Target, a PqqD family protein from Ignavibacteriota (possibly one domain of it): MSTFFIPENLAVSDSGFLFLPNTGETFSLNEMGRVIFRMLQQKRSEEEIIAEICSEYQVDRSIVSRDVDDFVSQLKNYSLIKVA

Starting nanobody (VHH): EVQLVESGGGLVQPGGSLRLSCAASGSTASFYAMAWYRQAPGKGRELVAGINIRGETVYADSVKGRFTISRDNAKNTLYLQMNSLRPEDTAVYYCAFFVMTNRFMAPPRYWGQGTLVTVSS

The site combines target strands, carrying Phe17 and Thr26 to Leu29, with helices carrying Glu31 to Ile36 and Asp67 to Tyr78. The binder's CDR3 spans both parts, CDR1 lies by target Phe17 and Asn30, and CDR2 faces target Ser15, Glu31 and Arg34. Numbering is sequential along each chain, with no antibody scheme. All structures and effects here are computed, not measured. Each mutant is built on the working design, the best one up to that point.

Judged against the starting design, the N52L mutant's predicted hold on the target is far looser. Asn52 in CDR2 hydrogen-bonds to the backbone of target Ser15. A leucine side chain cannot, which may explain the loss, though the mutant has no reliable pose to inspect.

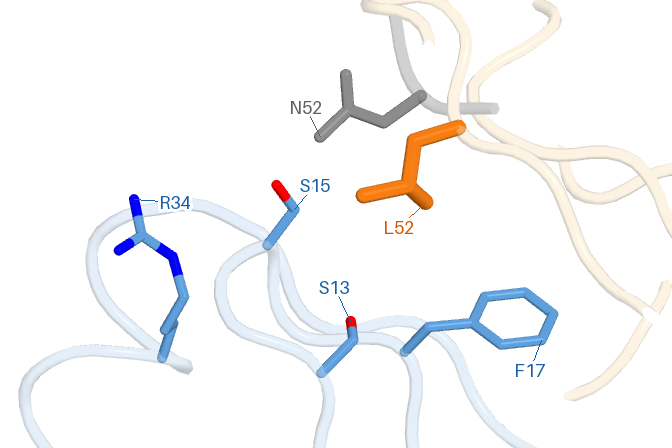
N52L, with the old side chain gray, the new one orange, and target Ser13, Ser15, Phe17 and Arg34 blue. These views use one predicted model apiece and draw its polar contacts as dashes; the description keeps to bonds found in a majority of the models.

The likely effect of Y32S is that predicted binding gets neither stronger nor weaker, so tyrosine stays. Tyr32 in CDR1 rests against target Asn30, whereas serine only grazes target Ser28. The ring's packing seems dispensable here.

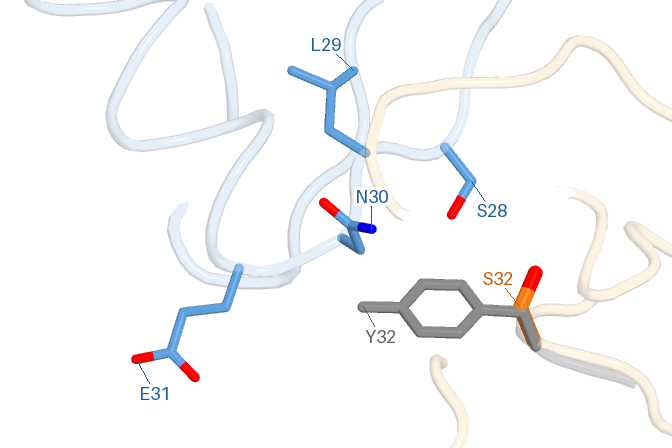
Y32S beside target Ser28, Leu29, Asn30 and Glu31.

The F104G mutant is dropped, as it is predicted to bind worse. Phe104 in CDR3 nestles among target Met32, Gly33, Ile36, Asp67 and Phe71. Glycine keeps the main-chain hydrogen bond with target Asn30 but gives up all that packing, suggesting that this largely hydrophobic space between the helices needs filling.

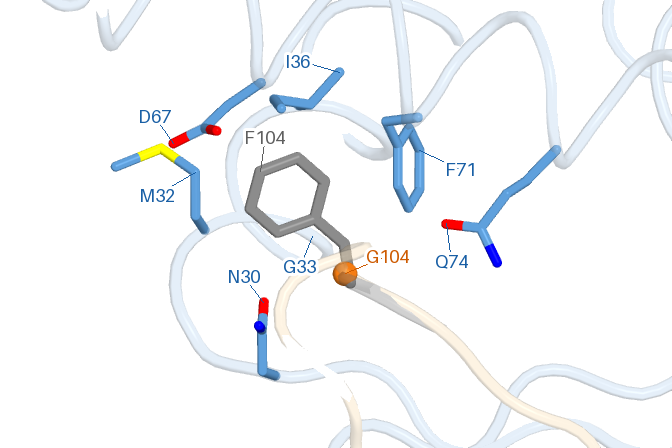
F104G among target Asn30, Met32, Ile36 and Phe71.

Basically, P108D pushes modelled binding sharply downward. Pro108 in CDR3 only brushes target Thr26, and the mutant cannot be placed with confidence, so contacts do not explain the loss. Proline's rigidity may help shape the loop.

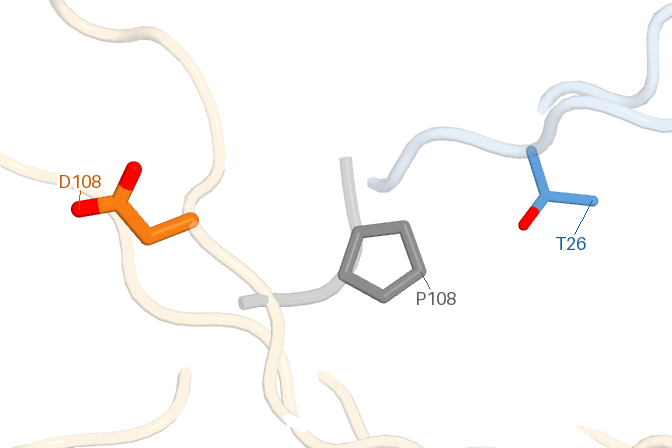
P108D near target Thr26, with the mutant laid onto the earlier design's pose.

Against the working design, the F104Y mutant's predicted hold is firmer, and the mutation is carried forward. Tyrosine keeps the same helical neighbours and the backbone bond to target Asn30, while binder Arg54 gains packing against target Glu31. The added hydroxyl has no evident bonding partner, leaving the cause of the gain uncertain.

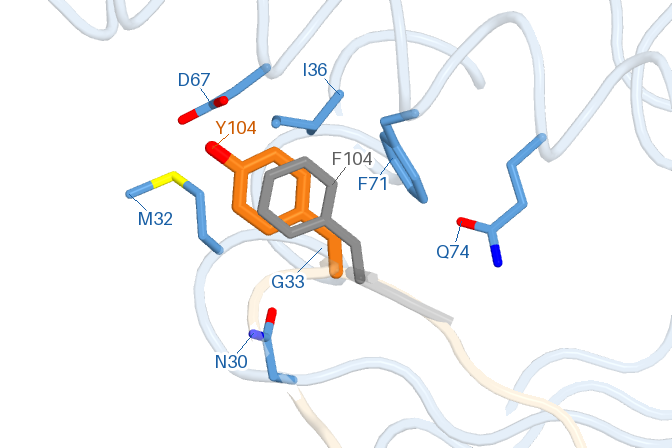
F104Y among target Met32, Ile36, Asp67 and Phe71.

The expected effect of A33L is much weaker binding. Ala33 in CDR1 sits against target Phe17, and leucine reaches target Ser28 as well. Binder Tyr32, Ala35 and Asn52 gain contacts, but CDR2 loses its salt bridge to target Arg34, a backbone hydrogen bond to Ser15 and packing against Glu31. The extra bulk probably shifts how the binder sits.

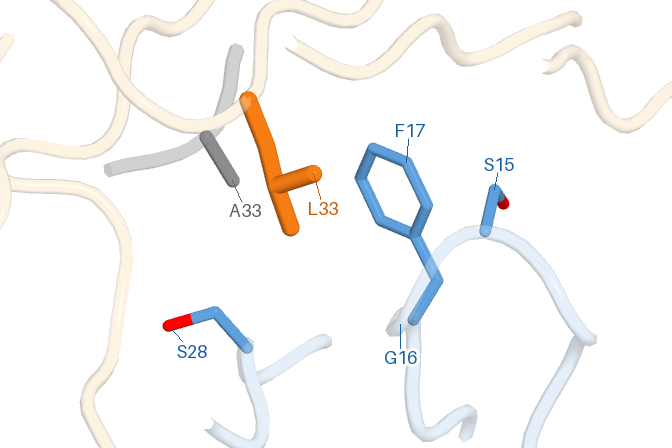
A33L beside target Ser15, Phe17 and Ser28.

The N52I mutant is discarded, with far worse predicted binding. Isoleucine cannot supply asparagine's hydrogen bond to the target's Ser15 backbone, and no dependable pose emerges. As with leucine, a branched hydrophobic side chain seems ill suited to this polar contact.

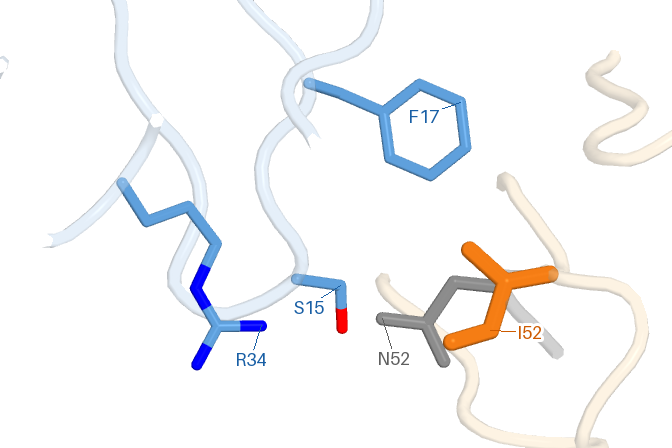
N52I beside target Ser15, Phe17 and Arg34.

T101L pushes computed binding upward and joins the working design. Thr101 in CDR3 has no lasting contact with the target, whereas leucine lies against its Gln74 and Tyr78. A longer, nonpolar side chain plausibly covers helix surface that threonine cannot reach.

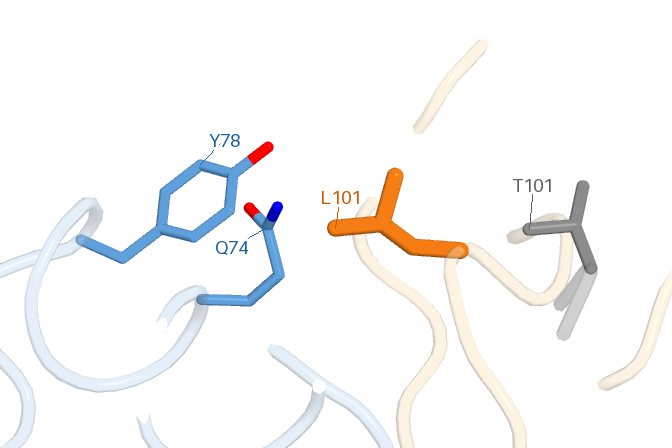
T101L by target Gln74 and Tyr78, with the old binder laid onto the new pose.

Compared with the working design, the Y32F mutant's modelled hold is far looser. Binder Tyr32 now touches target Ser28 and Asn30; phenylalanine keeps both and adds Leu29, so packing does not account for the result. Since serine is tolerated earlier, a hydroxyl or simply some polarity may matter here.

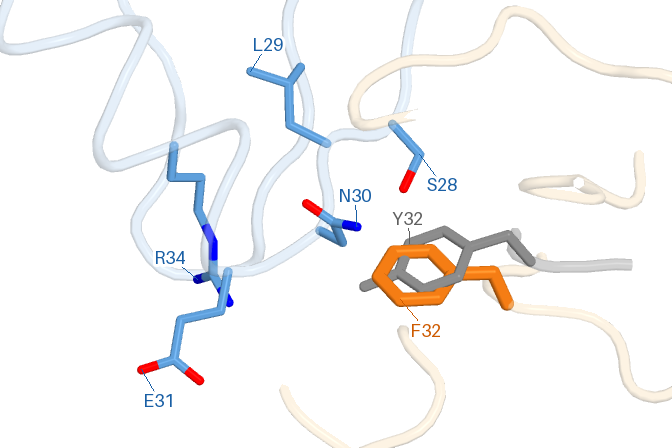
Y32F beside target Ser28, Leu29 and Asn30.

M105I is expected to make binding neither stronger nor weaker, and methionine stays. Both side chains at this CDR3 position contact target Phe27, Leu29, Phe71 and Tyr78, with isoleucine trading Gln74 for Leu75. This hydrophobic patch appears to accept either shape.

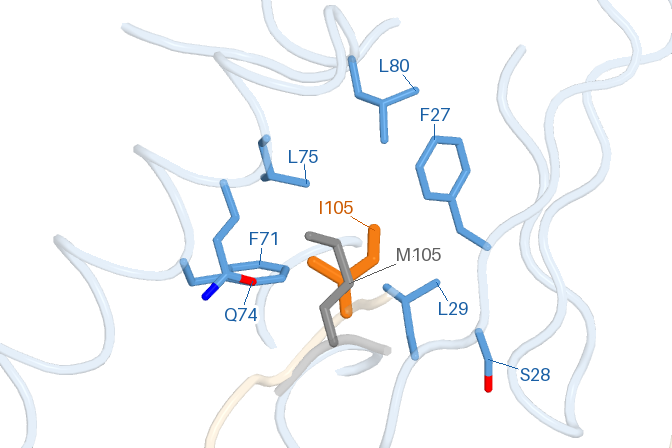
M105I among target Phe27, Leu29, Phe71 and Leu75.

The N102I mutant is dropped, being predicted to bind much worse. Asn102 in CDR3 leans on target Phe71, but isoleucine finds no stable contact. An aromatic neighbour need not call for a greasy partner: the loop may depend on a conformation that a beta-branched residue adopts poorly.

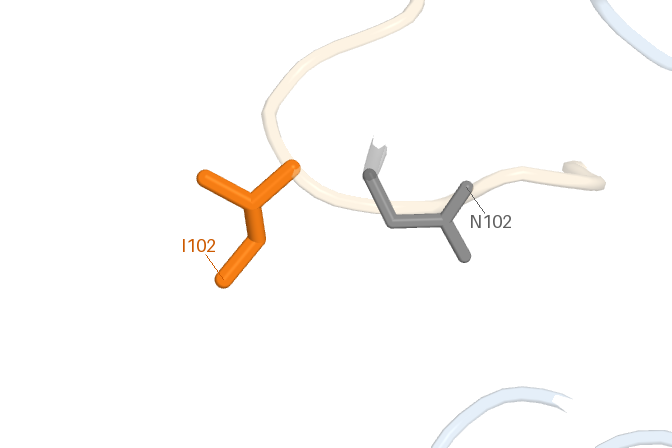
N102I, with the old binder laid onto the new pose.

Basically, P107R moves predicted binding upward, and it is carried forward. Arginine in this CDR3 position lies against target Phe27 just as proline does, while binder Met105 loses contact with target Tyr78. No new salt bridge appears, and the contacts leave the gain unexplained.

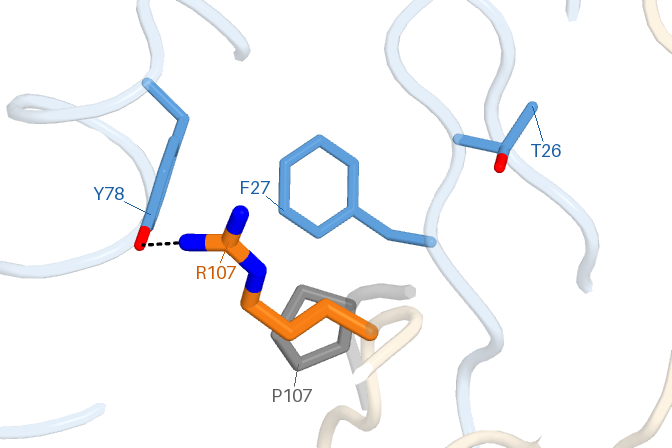
P107R beside target Thr26, Phe27 and Tyr78.

Judged against the working design, the Y104Q mutant's computed hold is looser. Glutamine retains the backbone bond to target Asn30 and packing with Met32, Gly33 and Phe71, but loses Ile36, Asp67 and Val68. Binder Arg103 and Met105 also lose packing against target Asp67 and Leu80, respectively. A flexible amide apparently fills the space less well than a ring.

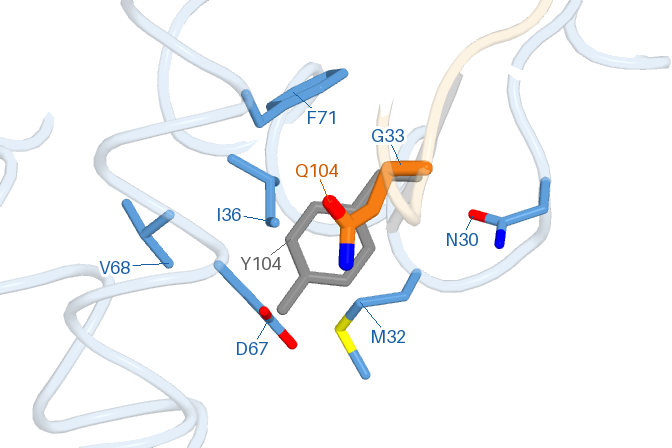
Y104Q among target Met32, Ile36, Asp67, Val68 and Phe71.

The likely effect of N102D is no real change in predicted binding, so asparagine remains. Aspartate preserves the contact with target Phe71 and adds Gln74. Set beside isoleucine, this suggests that a small polar side chain of asparagine's shape suits the position, charged or not.

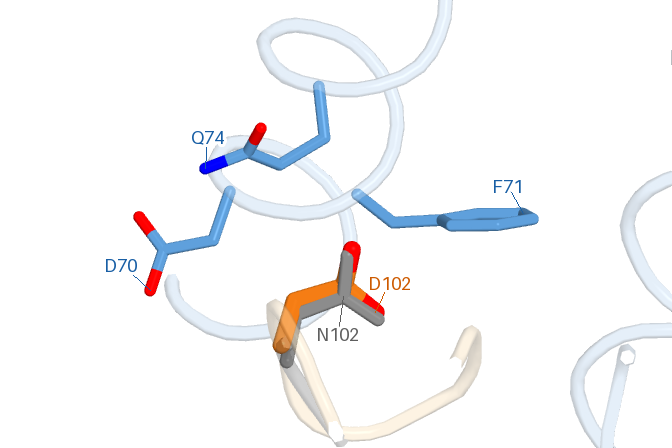
N102D beside target Asp70, Phe71 and Gln74.

The F98I mutant is rejected, with far worse modelled binding. Phe98 in CDR3 spreads over target Phe17, Thr26, Phe27 and Ser28, and isoleucine holds none of them. Binder Leu47 picks up target Phe17, but binder Ala33 and Tyr32 lose contacts with the strands. The broad ring probably seats its neighbours as well as itself.

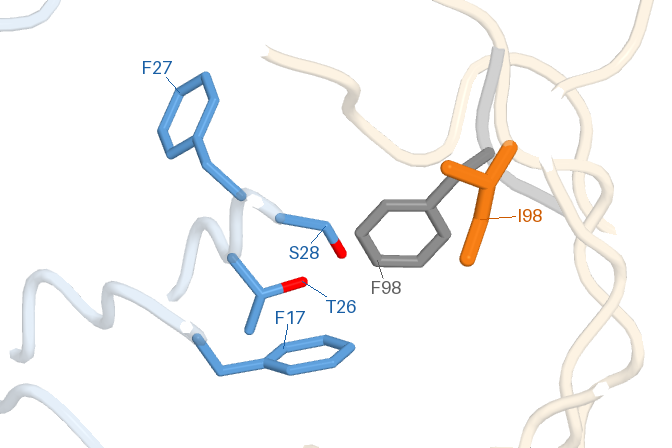
F98I by target Phe17, Thr26, Phe27 and Ser28.

A33G pushes predicted binding downward. Without its methyl group, binder position 33 no longer meets target Phe17, although binder Asn52 now does. Even this small piece of nonpolar packing seems worth having, and glycine may also loosen CDR1.

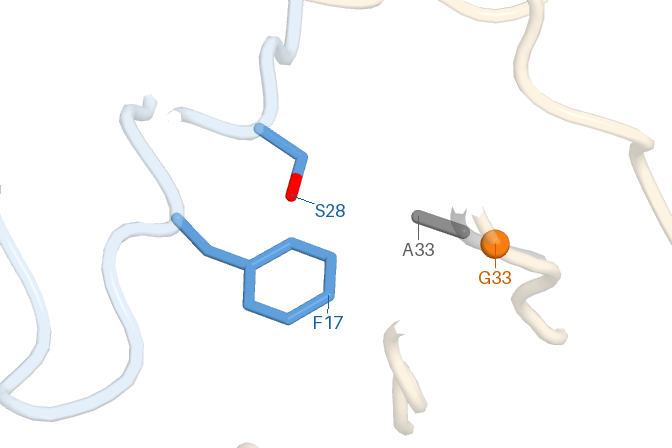
A33G beside target Phe17 and Ser28.

Against the working design, the Y104F mutant's predicted hold is neither firmer nor looser, so tyrosine is retained. Phenylalanine loses target Val68 but keeps the other contacts. Tyrosine's earlier advantage does not show in this background, which points to the ring as the main requirement.

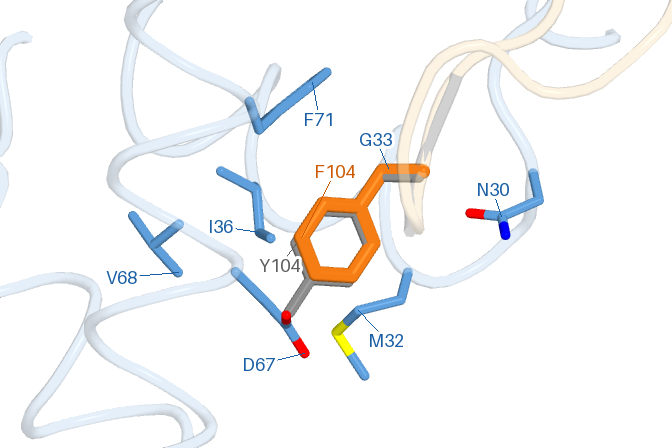
Y104F among target Met32, Ile36, Val68 and Phe71.

The expected effect of A33H is weaker binding. Histidine keeps target Phe17, adds packing with Ser28 and Leu29, and hydrogen-bonds to Ser28, while binder Tyr32 loses those same two residues. It seems to crowd out its neighbour, with the new bond perhaps making the penalty smaller than leucine's.

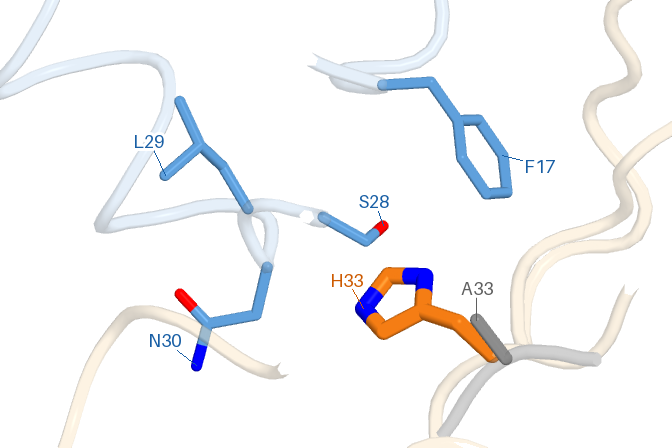
A33H beside target Phe17, Ser28 and Leu29.

The E56L mutant brings no predicted gain or loss and is not adopted. Leucine in CDR2 still touches target Ser15 but forfeits glutamate's salt bridge to Arg34. Binder Arg54 also stops sitting close to that arginine, so relief of repulsion may offset the lost attraction.

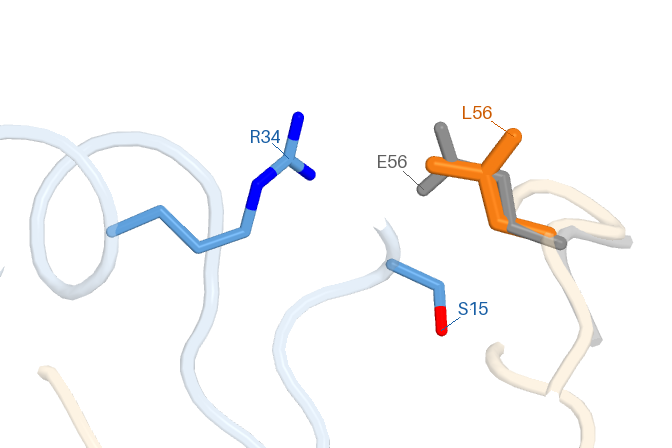
E56L beside target Ser15 and Arg34.

The best design overall is F104Y+T101L+P107R, with a confidently modelled interface and far better predicted binding than the start: EVQLVESGGGLVQPGGSLRLSCAASGSTASFYAMAWYRQAPGKGRELVAGINIRGETVYADSVKGRFTISRDNAKNTLYLQMNSLRPEDTAVYYCAFFVMLNRYMARPRYWGQGTLVTVSS

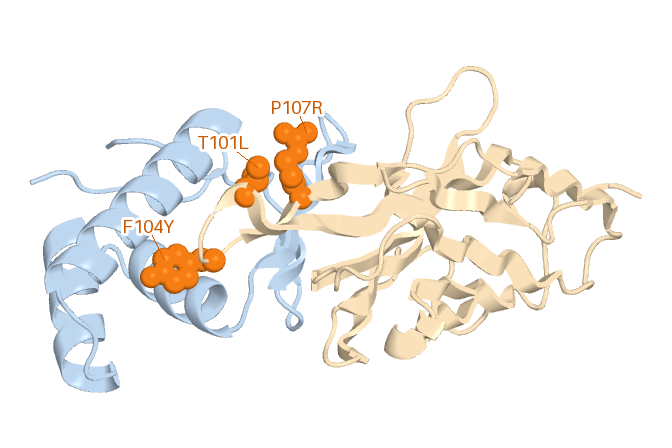
The final complex, with the target pale blue, the binder pale orange and the side chains of F104Y+T101L+P107R as orange spheres.

The predictions favor a binder whose CDR3 covers the target's nonpolar surfaces. That means phenylalanine at 98 over the strands, tyrosine or phenylalanine at 104 between the helices, methionine or isoleucine at 105 against target Phe27, Leu29 and Phe71, and leucine at 101 by target Tyr78. Arginine is preferred to proline at 107, for unclear reasons. Backbone bonds to target Ser28 and Asn30 accompany this packing, as do salt bridges from binder Arg54 and Arg103 to target Glu31 and Asp67, neither tested by mutation. The salt bridge from binder Glu56 appears replaceable.

Around that core, the predictions favor alanine at binder position 33, tyrosine or serine at 32, asparagine or aspartate at 102, and proline over aspartate at 108. They also favor keeping Asn52, although its bond to target Ser15 is absent from the final model. They disfavor removing the rings at 98 or 104, enlarging or shrinking Ala33, and putting purely hydrophobic side chains at 32, 52 or 102.